# Designing a minibinder against GTP cyclohydrolase I

The target is GTP cyclohydrolase I.

Target sequence: MIERPAKKTAHLTSPHADRFGCASGRLMGLAKASAGIPRSKPTQAEAEAAVRVLIEWAGDDPNREGLIDTPERVARSYRELFSGYDVDPRDYLKRTFDEVGGYDELVVLTDIRVVSFCEHHMLPVTGRAHVGYLPSNCVVGISKLARVVHAFARRLQIQEKLTAEIAEAIQDILEPQGVGVVIEAEHSCMTLC

Starting binder: MKKYEFSEKTKRRLEFIEKLNDEDISVVIRPSENIISQDILLEKFEELLKKAGFDIELKFKKK

This is the structural model for those sequences.
Amino acid sequence: MIERPAKKTAHLTSPHADRFGCASGRLMGLAKASAGIPRSKPTQAEAEAAVRVLIEWAGDDPNREGLIDTPERVARSYRELFSGYDVDPRDYLKRTFDEVGGYDELVVLTDIRVVSFCEHHMLPVTGRAHVGYLPSNCVVGISKLARVVHAFARRLQIQEKLTAEIAEAIQDILEPQGVGVVIEAEHSCMTLC
Amino acid sequence: MKKYEFSEKTKRRLEFIEKLNDEDISVVIRPSENIISQDILLEKFEELLKKAGFDIELKFKKK
Repeated sequence: MIERPAKKTAHLTSPHADRFGCASGRLMGLAKASAGIPRSKPTQAEAEAAVRVLIEWAGDDPNREGLIDTPERVARSYRELFSGYDVDPRDYLKRTFDEVGGYDELVVLTDIRVVSFCEHHMLPVTGRAHVGYLPSNCVVGISKLARVVHAFARRLQIQEKLTAEIAEAIQDILEPQGVGVVIEAEHSCMTLC
Repeated sequence: MKKYEFSEKTKRRLEFIEKLNDEDISVVIRPSENIISQDILLEKFEELLKKAGFDIELKFKKK
């Protein structure tokens, strides 16, 4: 086990007031956009057929006893694993409450489970997310932070993009004094090599 | 390369990625222009990092 290195220093870009274009009003307009724009949707049977093809491509027999139900199970599981495409994750941040006074209180949720898939090979990326923001005017319920993370994660992803998308969503909609997102994850492609 | 590219502004806000064993660690900390206290912001996000298992000092970049 590698010990965490002794103290590191990370440098943040200092913000400047060069974009005060009424972000809250613009965010309300952006909140009308839906990330779940419908696409051509294959049937369950078509998804199962594709899985059968991949089993054959890998060199195995999709009709053997251990694999006969695998196409159905894989197709069904994708509905949950990629359910982030069915929602606009930003919608979980729309119901806000006015913050009363706590400008020095971090709103934080740690150890949010992340299950995602790398968009390069559709291999699993699993780990944890830790999310916090320092409120200015608005807060959301803590459970909504977890839902935002899960919704962005349940897509084909790149870890750095996932981290940035969560931070951007919170920043744009809640307009906090600051937002922090930490994701630590294991990539199956690293272990399979 | 990836299809997703961060803007140059976002890339400057990503201070580091550290790999521990088979894990990648991604960190985004984004202060905004409406900060009431820089010291409080740095303190609180250092707390977040510590809860995530990292003892990292945060500073604003000098101009």

Every structure and binding change below comes from computed predictions of each variant's interface, not from measurement.

## Step 1: p.Arg12Asp, p.Phe16Leu, p.Ile29Val

In the starting binder, our first incumbent, strand residues Phe16 and Ile29 rest on target Ala10 and Leu12 respectively. Loop residue Arg12 has no stable contact.

The predicted effect is negative. Asp12 and Leu16 hold nothing steadily, and Val29 only grazes target Val179 and Gly180. The smaller side chains may loosen the hold on the target's N-terminal stretch.

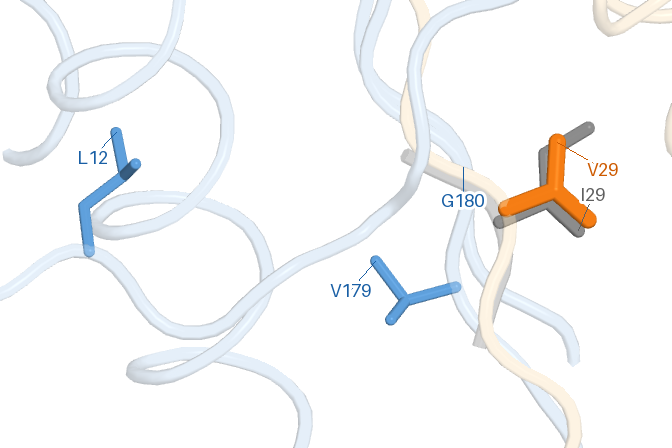
The p.Ile29Val change near target Leu12, Val179 and Gly180, with the old side chain gray, the new one orange and target residues blue. Here and below, any dashes link polar atoms that lie close in one sampled model; the text counts only contacts that most of the models share.

## Step 2: p.Glu15Thr, p.Val28Ala, p.Ala52Ser

On the binder's strands, Glu15 brushes target Thr13, while Val28 covers target Thr163 and Ala167. Helix residue Ala52 meets target His130 and Val182.

Here too the predicted effect is negative. Thr15 makes no lasting contact, and Ala28 loses target Ala167. Ser52 hydrogen-bonds to target Glu184, which probably fails to repay the lost nonpolar packing.

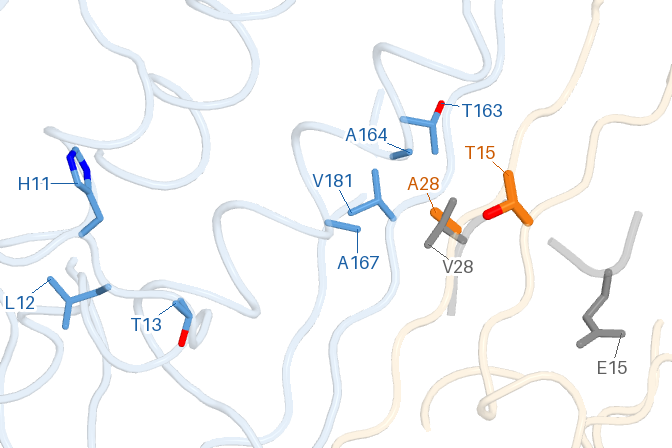
The p.Val28Ala and p.Glu15Thr changes, with target Thr13, Thr163, Ala167 and Val181.

## Step 3: p.Glu18Asn, p.Ser32His, p.Ile40Trp, p.Phe45Tyr

Binder Glu18 forms a salt bridge with target Lys8, and Ser32 hydrogen-bonds to the backbone of target Pro176 and Gln177. On the binder's helix, Ile40 touches target Asp104, and Phe45 lies across the target's sheet, including Gly132 and Gly180.

The predicted effect is strongly negative, with no reliable binding arrangement found. Burying a tyrosine hydroxyl could be costly, but any of the changes may contribute.

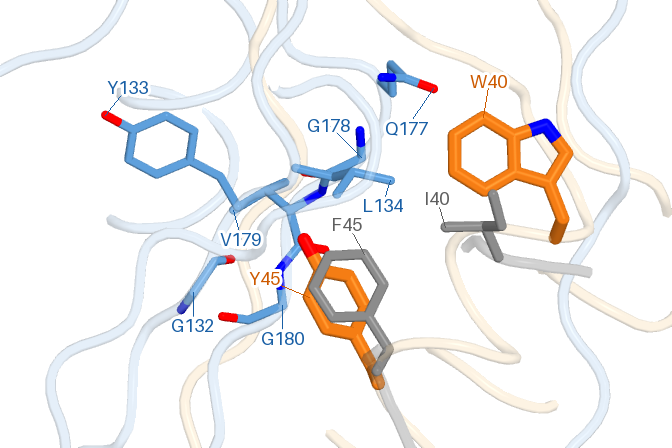
The p.Phe45Tyr and p.Ile40Trp changes, laid onto the incumbent's pose near target Gly132, Leu134 and Gly180.

## Step 4: p.Val28Thr, p.Leu41Phe, p.Ala52Leu

Binder Val28 sits against target Thr163 and Ala167, and Ala52 against target His130 and Val182. Helix residue Leu41 only skims target Leu12, Leu134, Gln177 and Gly178.

The predicted effect is positive, and this variant becomes the incumbent. In a shifted pose, Thr28 keeps the packing and hydrogen-bonds to the backbone of target Ala164. Phe41 covers target Leu106, Leu134, Gly178 and Val179, while Leu52 meets target Thr110 and His130. Larger hydrophobic groups plausibly fill the space between binder helix and target sheet, though no change is tested alone.

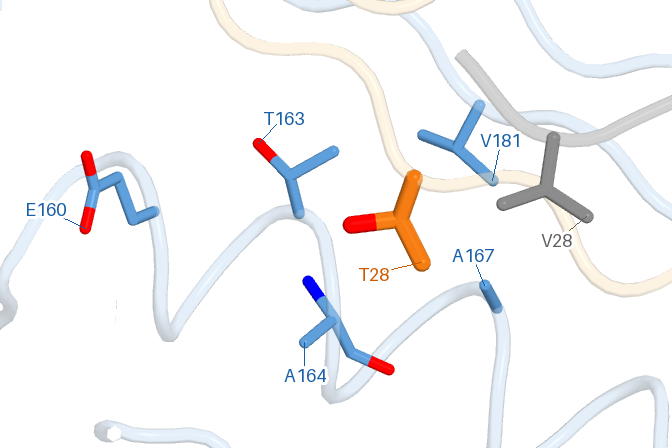
The p.Val28Thr change near target Thr163, Ala164 and Ala167, with the old binder laid onto the new pose.

## Step 5: p.Asp24Pro, p.Arg30Leu, p.Phe41Leu

Binder Asp24 and Arg30 pair their backbones with target Ala185 and Val179 respectively, and Arg30 forms a salt bridge with target Glu168. Phe41 occupies its new hydrophobic patch.

A large negative effect is predicted. Pro24 keeps its backbone bonds, and Leu30 trades the salt bridge for packing. Leu41 loses target Leu106 and Val179. That loss is one possible cause; proline's rigidity within a strand is another.

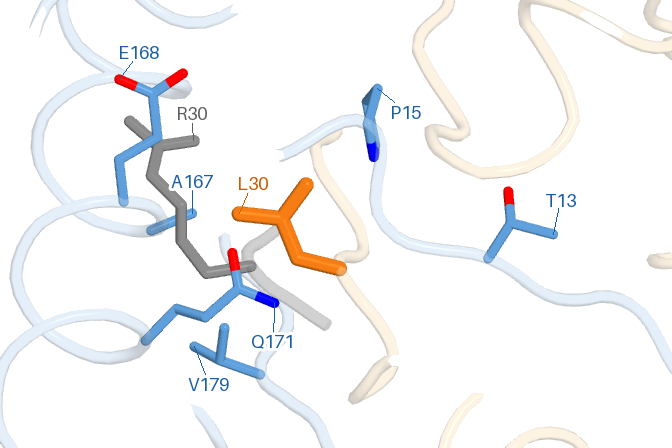
The p.Arg30Leu change near target Ala167, Glu168, Gln171 and Val179, with the old binder laid onto the new pose.

## Step 6: p.Phe6Ile, p.Thr10Asn, p.Lys11Gly, p.Arg30Leu

Binder strand residue Phe6 and loop residues Thr10 and Lys11 have no persistent contacts in the incumbent. Arg30 bridges to target Glu168 and leans on target Gln171 and Val179.

This combination has a positive predicted effect and is carried forward. The first three positions still hold nothing, while Leu30 nestles against target Ala167, Glu168, Gln171 and Val179. As the pose shifts, binder Arg13 takes over the salt bridge, although binder Glu15 also nears that acidic partner. Leucine evidently can serve here, suggesting that step 5 suffered from its other changes.

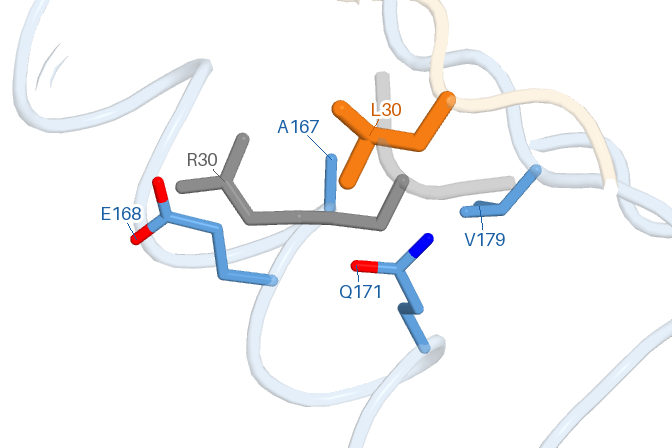
The p.Arg30Leu change among target Ala167, Glu168, Gln171 and Val179.

## Step 7: p.Phe16Tyr, p.Glu23Phe, p.Phe41Leu

Binder Phe16 is now free of stable contacts. Strand residue Glu23 forms a salt bridge with target Arg128, close to acidic target Glu184. Phe41 spans target Leu106, Leu134, Gly178 and Val179.

The predicted effect is sharply negative. Tyr16 adds no contact, Phe23 keeps the packing but loses the bridge, and Leu41 again gives up target Leu106 and Val179. The repetition suggests that leucine underfills this patch.

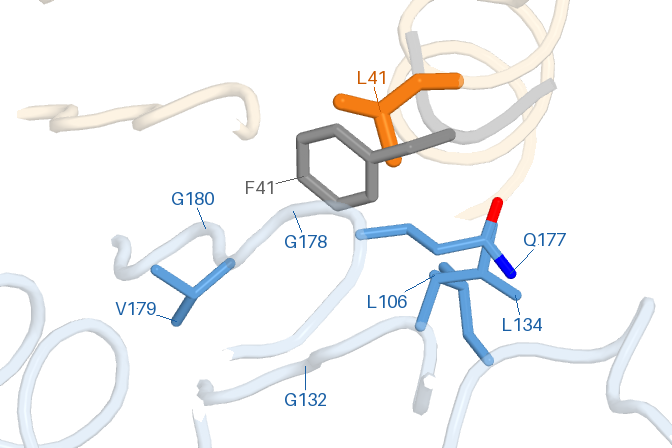
The p.Phe41Leu change near target Leu106, Leu134, Gly178 and Val179.

## Step 8: p.Ile25Val, p.Ser37Leu, p.Lys63Asp

Binder strand residue Ile25 rests on target Glu184, and helix residue Ser37 hydrogen-bonds to target Gln177. Terminal Lys63 has no regular partner.

With a positive predicted effect, this variant replaces the incumbent. Val25 keeps its contact and Asp63 stays free. Leu37 lies against target Tyr103 and Gln177, while binder Ser32 picks up a hydrogen bond to that glutamine. Extra nonpolar contact with the tyrosine ring is a reasonable explanation.

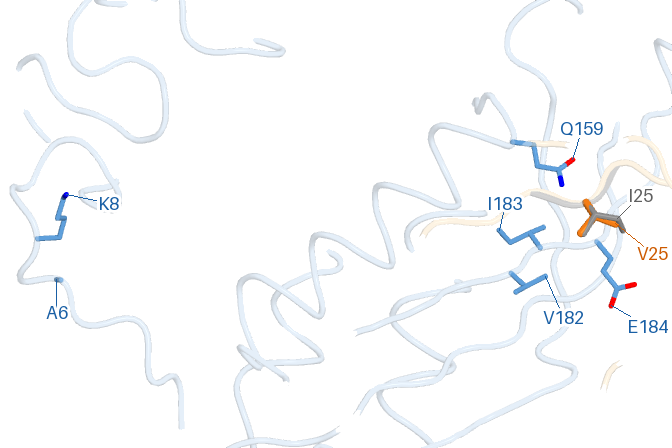
The p.Ile25Val change near target Val182, Ile183 and Glu184.

## Step 9: p.Arg13Asn, p.Phe41Tyr, p.Lys44Ala

Binder Arg13 supplies the salt bridge to target Glu168. On the helix, Phe41 fills its patch and Lys44 lies along target Asp104 and Leu106.

The predicted effect is very negative, and no dependable pose emerges. Losing the bridge, trimming the lysine and putting a hydroxyl among hydrophobic residues could each be responsible.

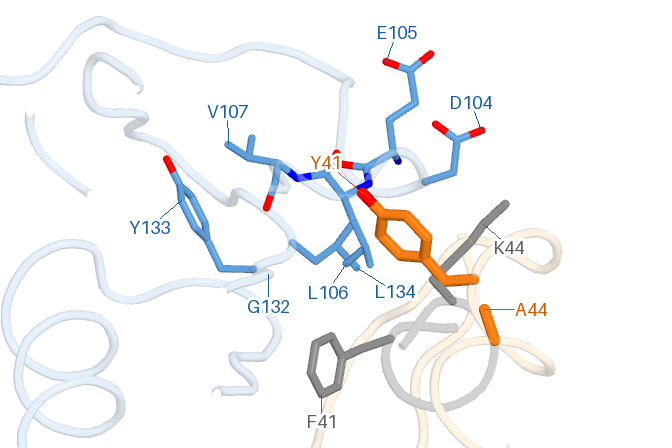
The p.Phe41Tyr and p.Lys44Ala changes, laid onto the incumbent's pose near target Asp104, Leu106 and Leu134.

## Step 10: p.Ser26Tyr, p.Lys44Tyr, p.Leu48Asp

Binder strand residue Ser26 hydrogen-bonds to target Gln159 and Thr163. On the helix, Lys44 touches target Asp104 and Leu106, and Leu48 meets target Val108.

Together these have a strongly negative predicted effect. Tyr26 packs but loses both side-chain hydrogen bonds, Tyr44 retains only target Leu106, and Asp48 scarcely reaches the target. A carboxylate probably suits this nonpolar surface poorly.

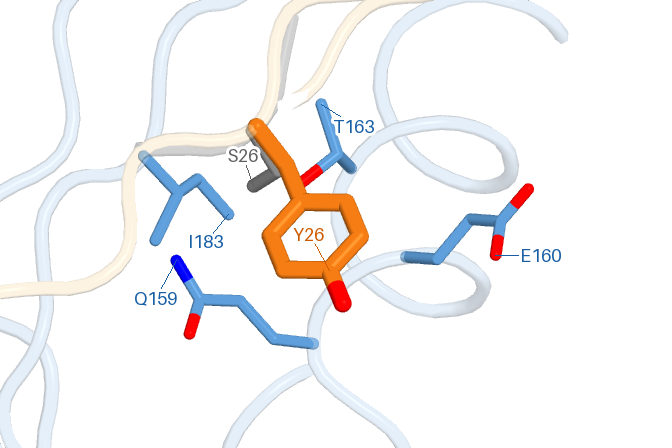
The p.Ser26Tyr change near target Gln159, Glu160, Thr163 and Ile183.

## Step 11: p.Val27Tyr, p.Thr28Asn, p.Phe45Tyr

Binder Val27 rests on target Val182, Thr28 on target Thr163, Ala164 and Ala167, and Phe45 on target Gly180 and Val182.

The prediction shows a large negative effect and no credible pose. Two tyrosines may crowd the same spot, and asparagine lacks threonine's strand-favoring branch near the backbone.

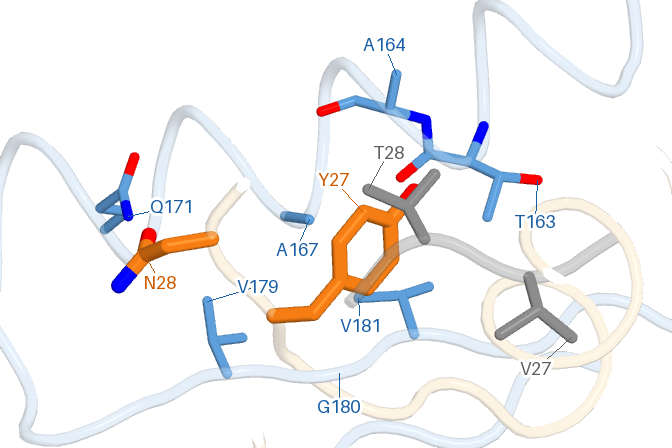
The p.Thr28Asn and p.Val27Tyr changes, laid onto the incumbent's pose near target Thr163, Ala167 and Val181.

## Step 12: p.Val25Asn, p.Ser26Val, p.Phe41Met

Binder Val25 touches target Glu184, Ser26 bonds to target Gln159 and Thr163, and Phe41 covers the patch around target Leu134.

Again the predicted effect is severely negative, leaving the binder's placement uncertain. Valine cannot replace serine's side-chain hydrogen bonds, and flexible methionine may substitute poorly for a flat ring. Neither explanation is isolated.

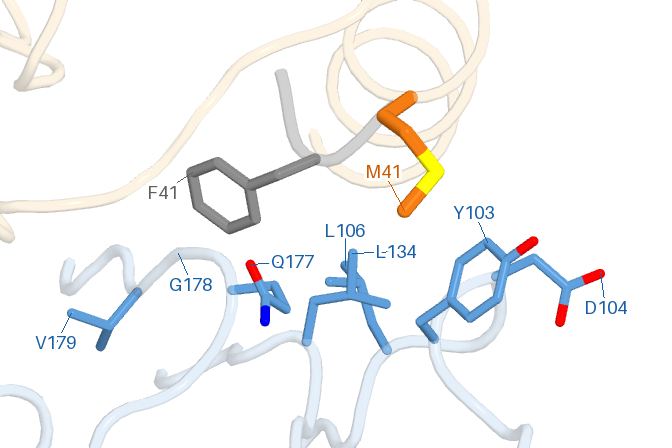
The p.Phe41Met change, laid onto the incumbent's pose near target Leu106, Leu134 and Val179.

## Step 13: p.Asp22Glu, p.Asp24Phe, p.Phe45His

Binder loop residue Asp22 grazes target Glu186. Asp24 makes backbone bonds with target Gln159 and Ala185 and touches target His187. Phe45 covers target Gly180 and Val182.

The effect is predicted to be strongly negative. Glu22 remains peripheral, and Phe24 keeps its contacts while adding target Met190. His45 loses target Gly180, and its polar ring may be a poor match for the sheet.

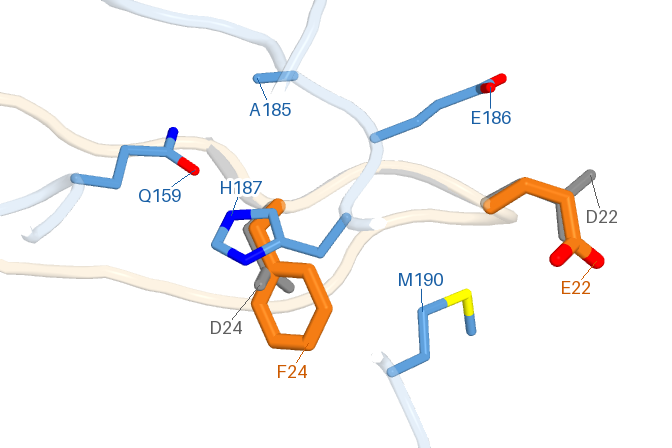
The p.Asp24Phe and p.Asp22Glu changes near target Ala185, Glu186, His187 and Met190.

## Step 14: p.Asp24Asn, p.Val25Ala, p.Ile29Arg, p.Leu30Phe

All these changes fall on the binder strand that pairs with the target's sheet. Asp24 and Leu30 bond to the backbone of target Ala185 and Val179, Val25 touches target Glu184, and Ile29 brushes target Val179 and Gly180.

A large negative effect is predicted. Each new residue makes only glancing contact, and the backbone bonds at both ends disappear. The strand appears to peel away.

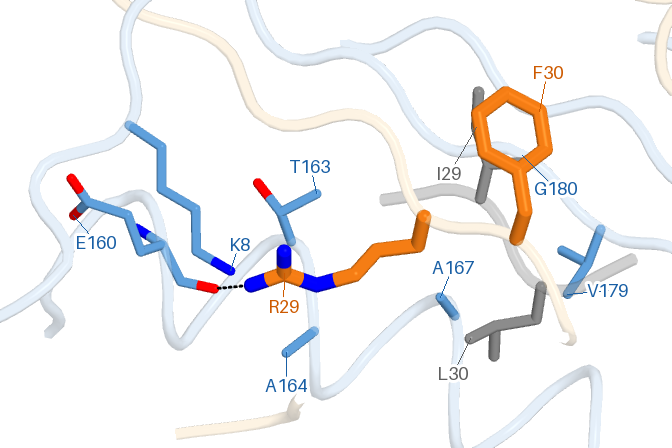
The p.Leu30Phe and p.Ile29Arg changes, with target Ala167, Val179 and Gly180.

## Step 15: p.Ile17Leu, p.Ile40Phe, p.Phe45Met

Binder strand residue Ile17 meets target Glu160. Ile40 skims target Tyr103, Asp104 and Leu134, while Phe45 lies on target Gly180 and Val182.

The predicted effect is essentially neutral, so the incumbent stays. Leu17 keeps its contact, Phe40 settles onto target Asp104 and Leu134, and Met45 retains only target Gly180. These hydrophobic swaps may each be tolerated, or gains may offset losses.

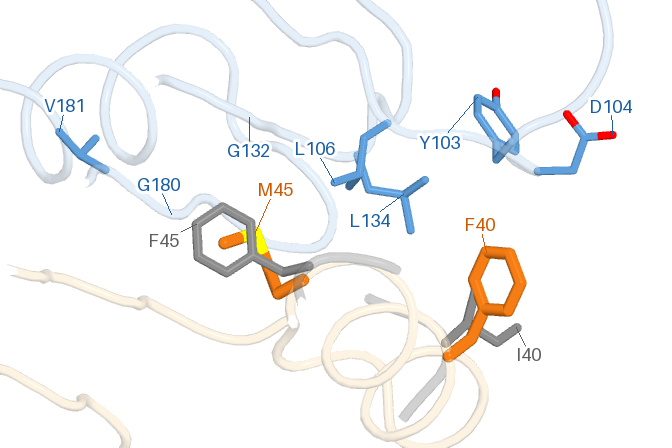
The p.Phe45Met and p.Ile40Phe changes near target Asp104, Leu134 and Gly180.

## Step 16: p.Glu23His, p.Leu52Arg, p.Phe54Tyr

Binder Glu23 bridges to target Arg128, Leu52 sits on target Thr110 and His130, and loop residue Phe54 touches target Val182 and Glu184.

The predicted effect comes out negative. His23 loses the bridge. Arg52 gains one with target Asp111 but approaches the like-charged target Arg128. Tyr54 hydrogen-bonds to target Glu184 and leaves target Val182. The new polar bonds apparently do not cover these costs.

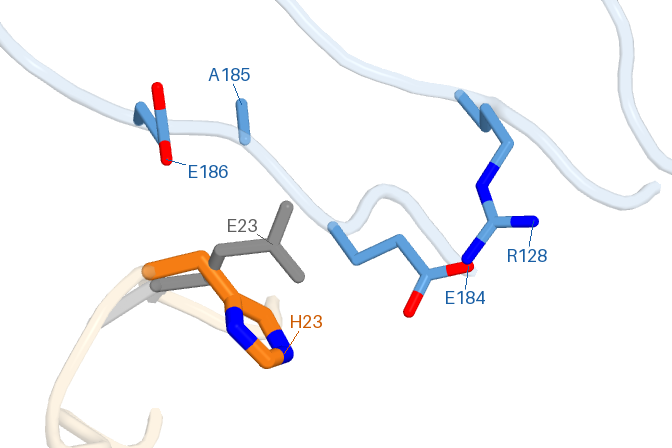
The p.Glu23His change near target Arg128, Glu184, Ala185 and Glu186.

## Step 17: p.Asp24Arg, p.Ser26Ile, p.Ile29Asn, p.Phe45Met

Binder Asp24 and Ser26 pair with the backbone of target Ala185 and Ile183, and Ser26 also bonds to target Gln159 and Thr163. Ile29 grazes target Val179 and Gly180, and Phe45 covers target Gly180 and Val182.

The predicted effect is heavily negative. Arg24 and Ile26 lose all those hydrogen bonds, Asn29 hardly makes contact, and Met45 keeps only target Gly180. Since step 15 accommodates Met45, disrupted strand pairing is the likelier cause.

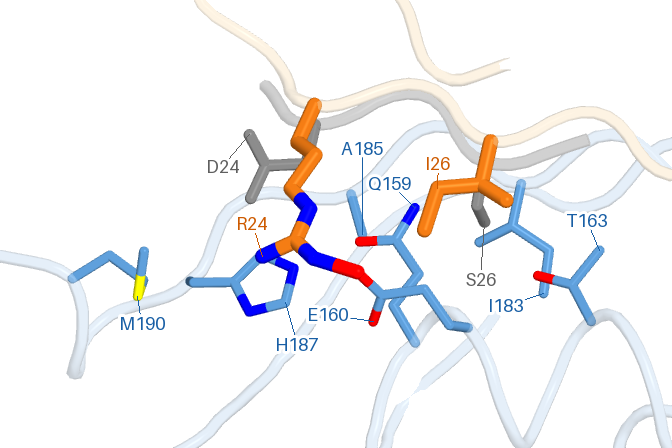
The p.Ser26Ile and p.Asp24Arg changes near target Gln159, Thr163, Ile183 and Ala185.

## The resulting design

The best design comes from step 8 and carries the changes of steps 4, 6 and 8. Its interface is confidently modelled, and its predicted binding is far better than the starting binder's.

Final binder: MKKYEISEKNGRRLEFIEKLNDEDVSVTILPSENIILQDIFLEKFEELLKKLGFDIELKFKKD

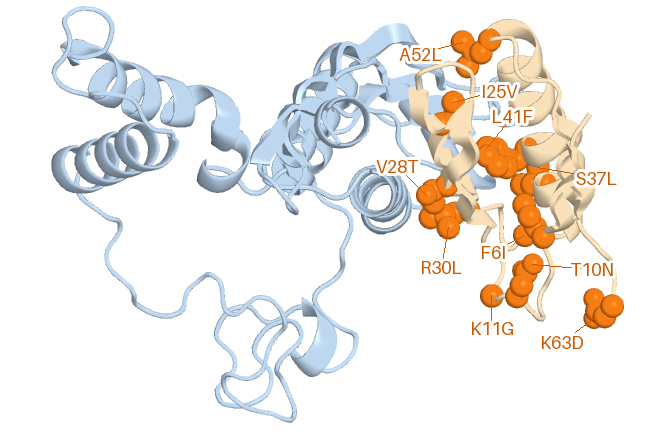
The final complex, with the target pale blue, the binder pale orange and side chains that differ from the start as orange spheres.

## What this target wants from a binder

Because changes come in groups, preferences at single positions remain inferences. The predictions favor a strand that extends the target's sheet, with binder positions 24, 26, 28 and 30 pairing with target Ala185, Ile183, Val181 and Val179. Along it, they favor retaining aspartate at 24, with a small hydrogen-bonding serine at 26, threonine at 28 and leucine at 30.

On the binder's helix, they favor hydrophobic side chains: Leu37 against target Tyr103, Phe41 on target Leu106 and Leu134, phenylalanine or perhaps methionine at 45, and leucines at 48 and 52. At the edges, they favor salt bridges from binder Arg13 to target Glu168 and binder Glu23 to target Arg128.

The predictions argue against replacing binder Phe41, putting bulky or branched residues at 26, adding polar or charged groups at 45, 48 or 52, and loosening the strand's backbone pairing.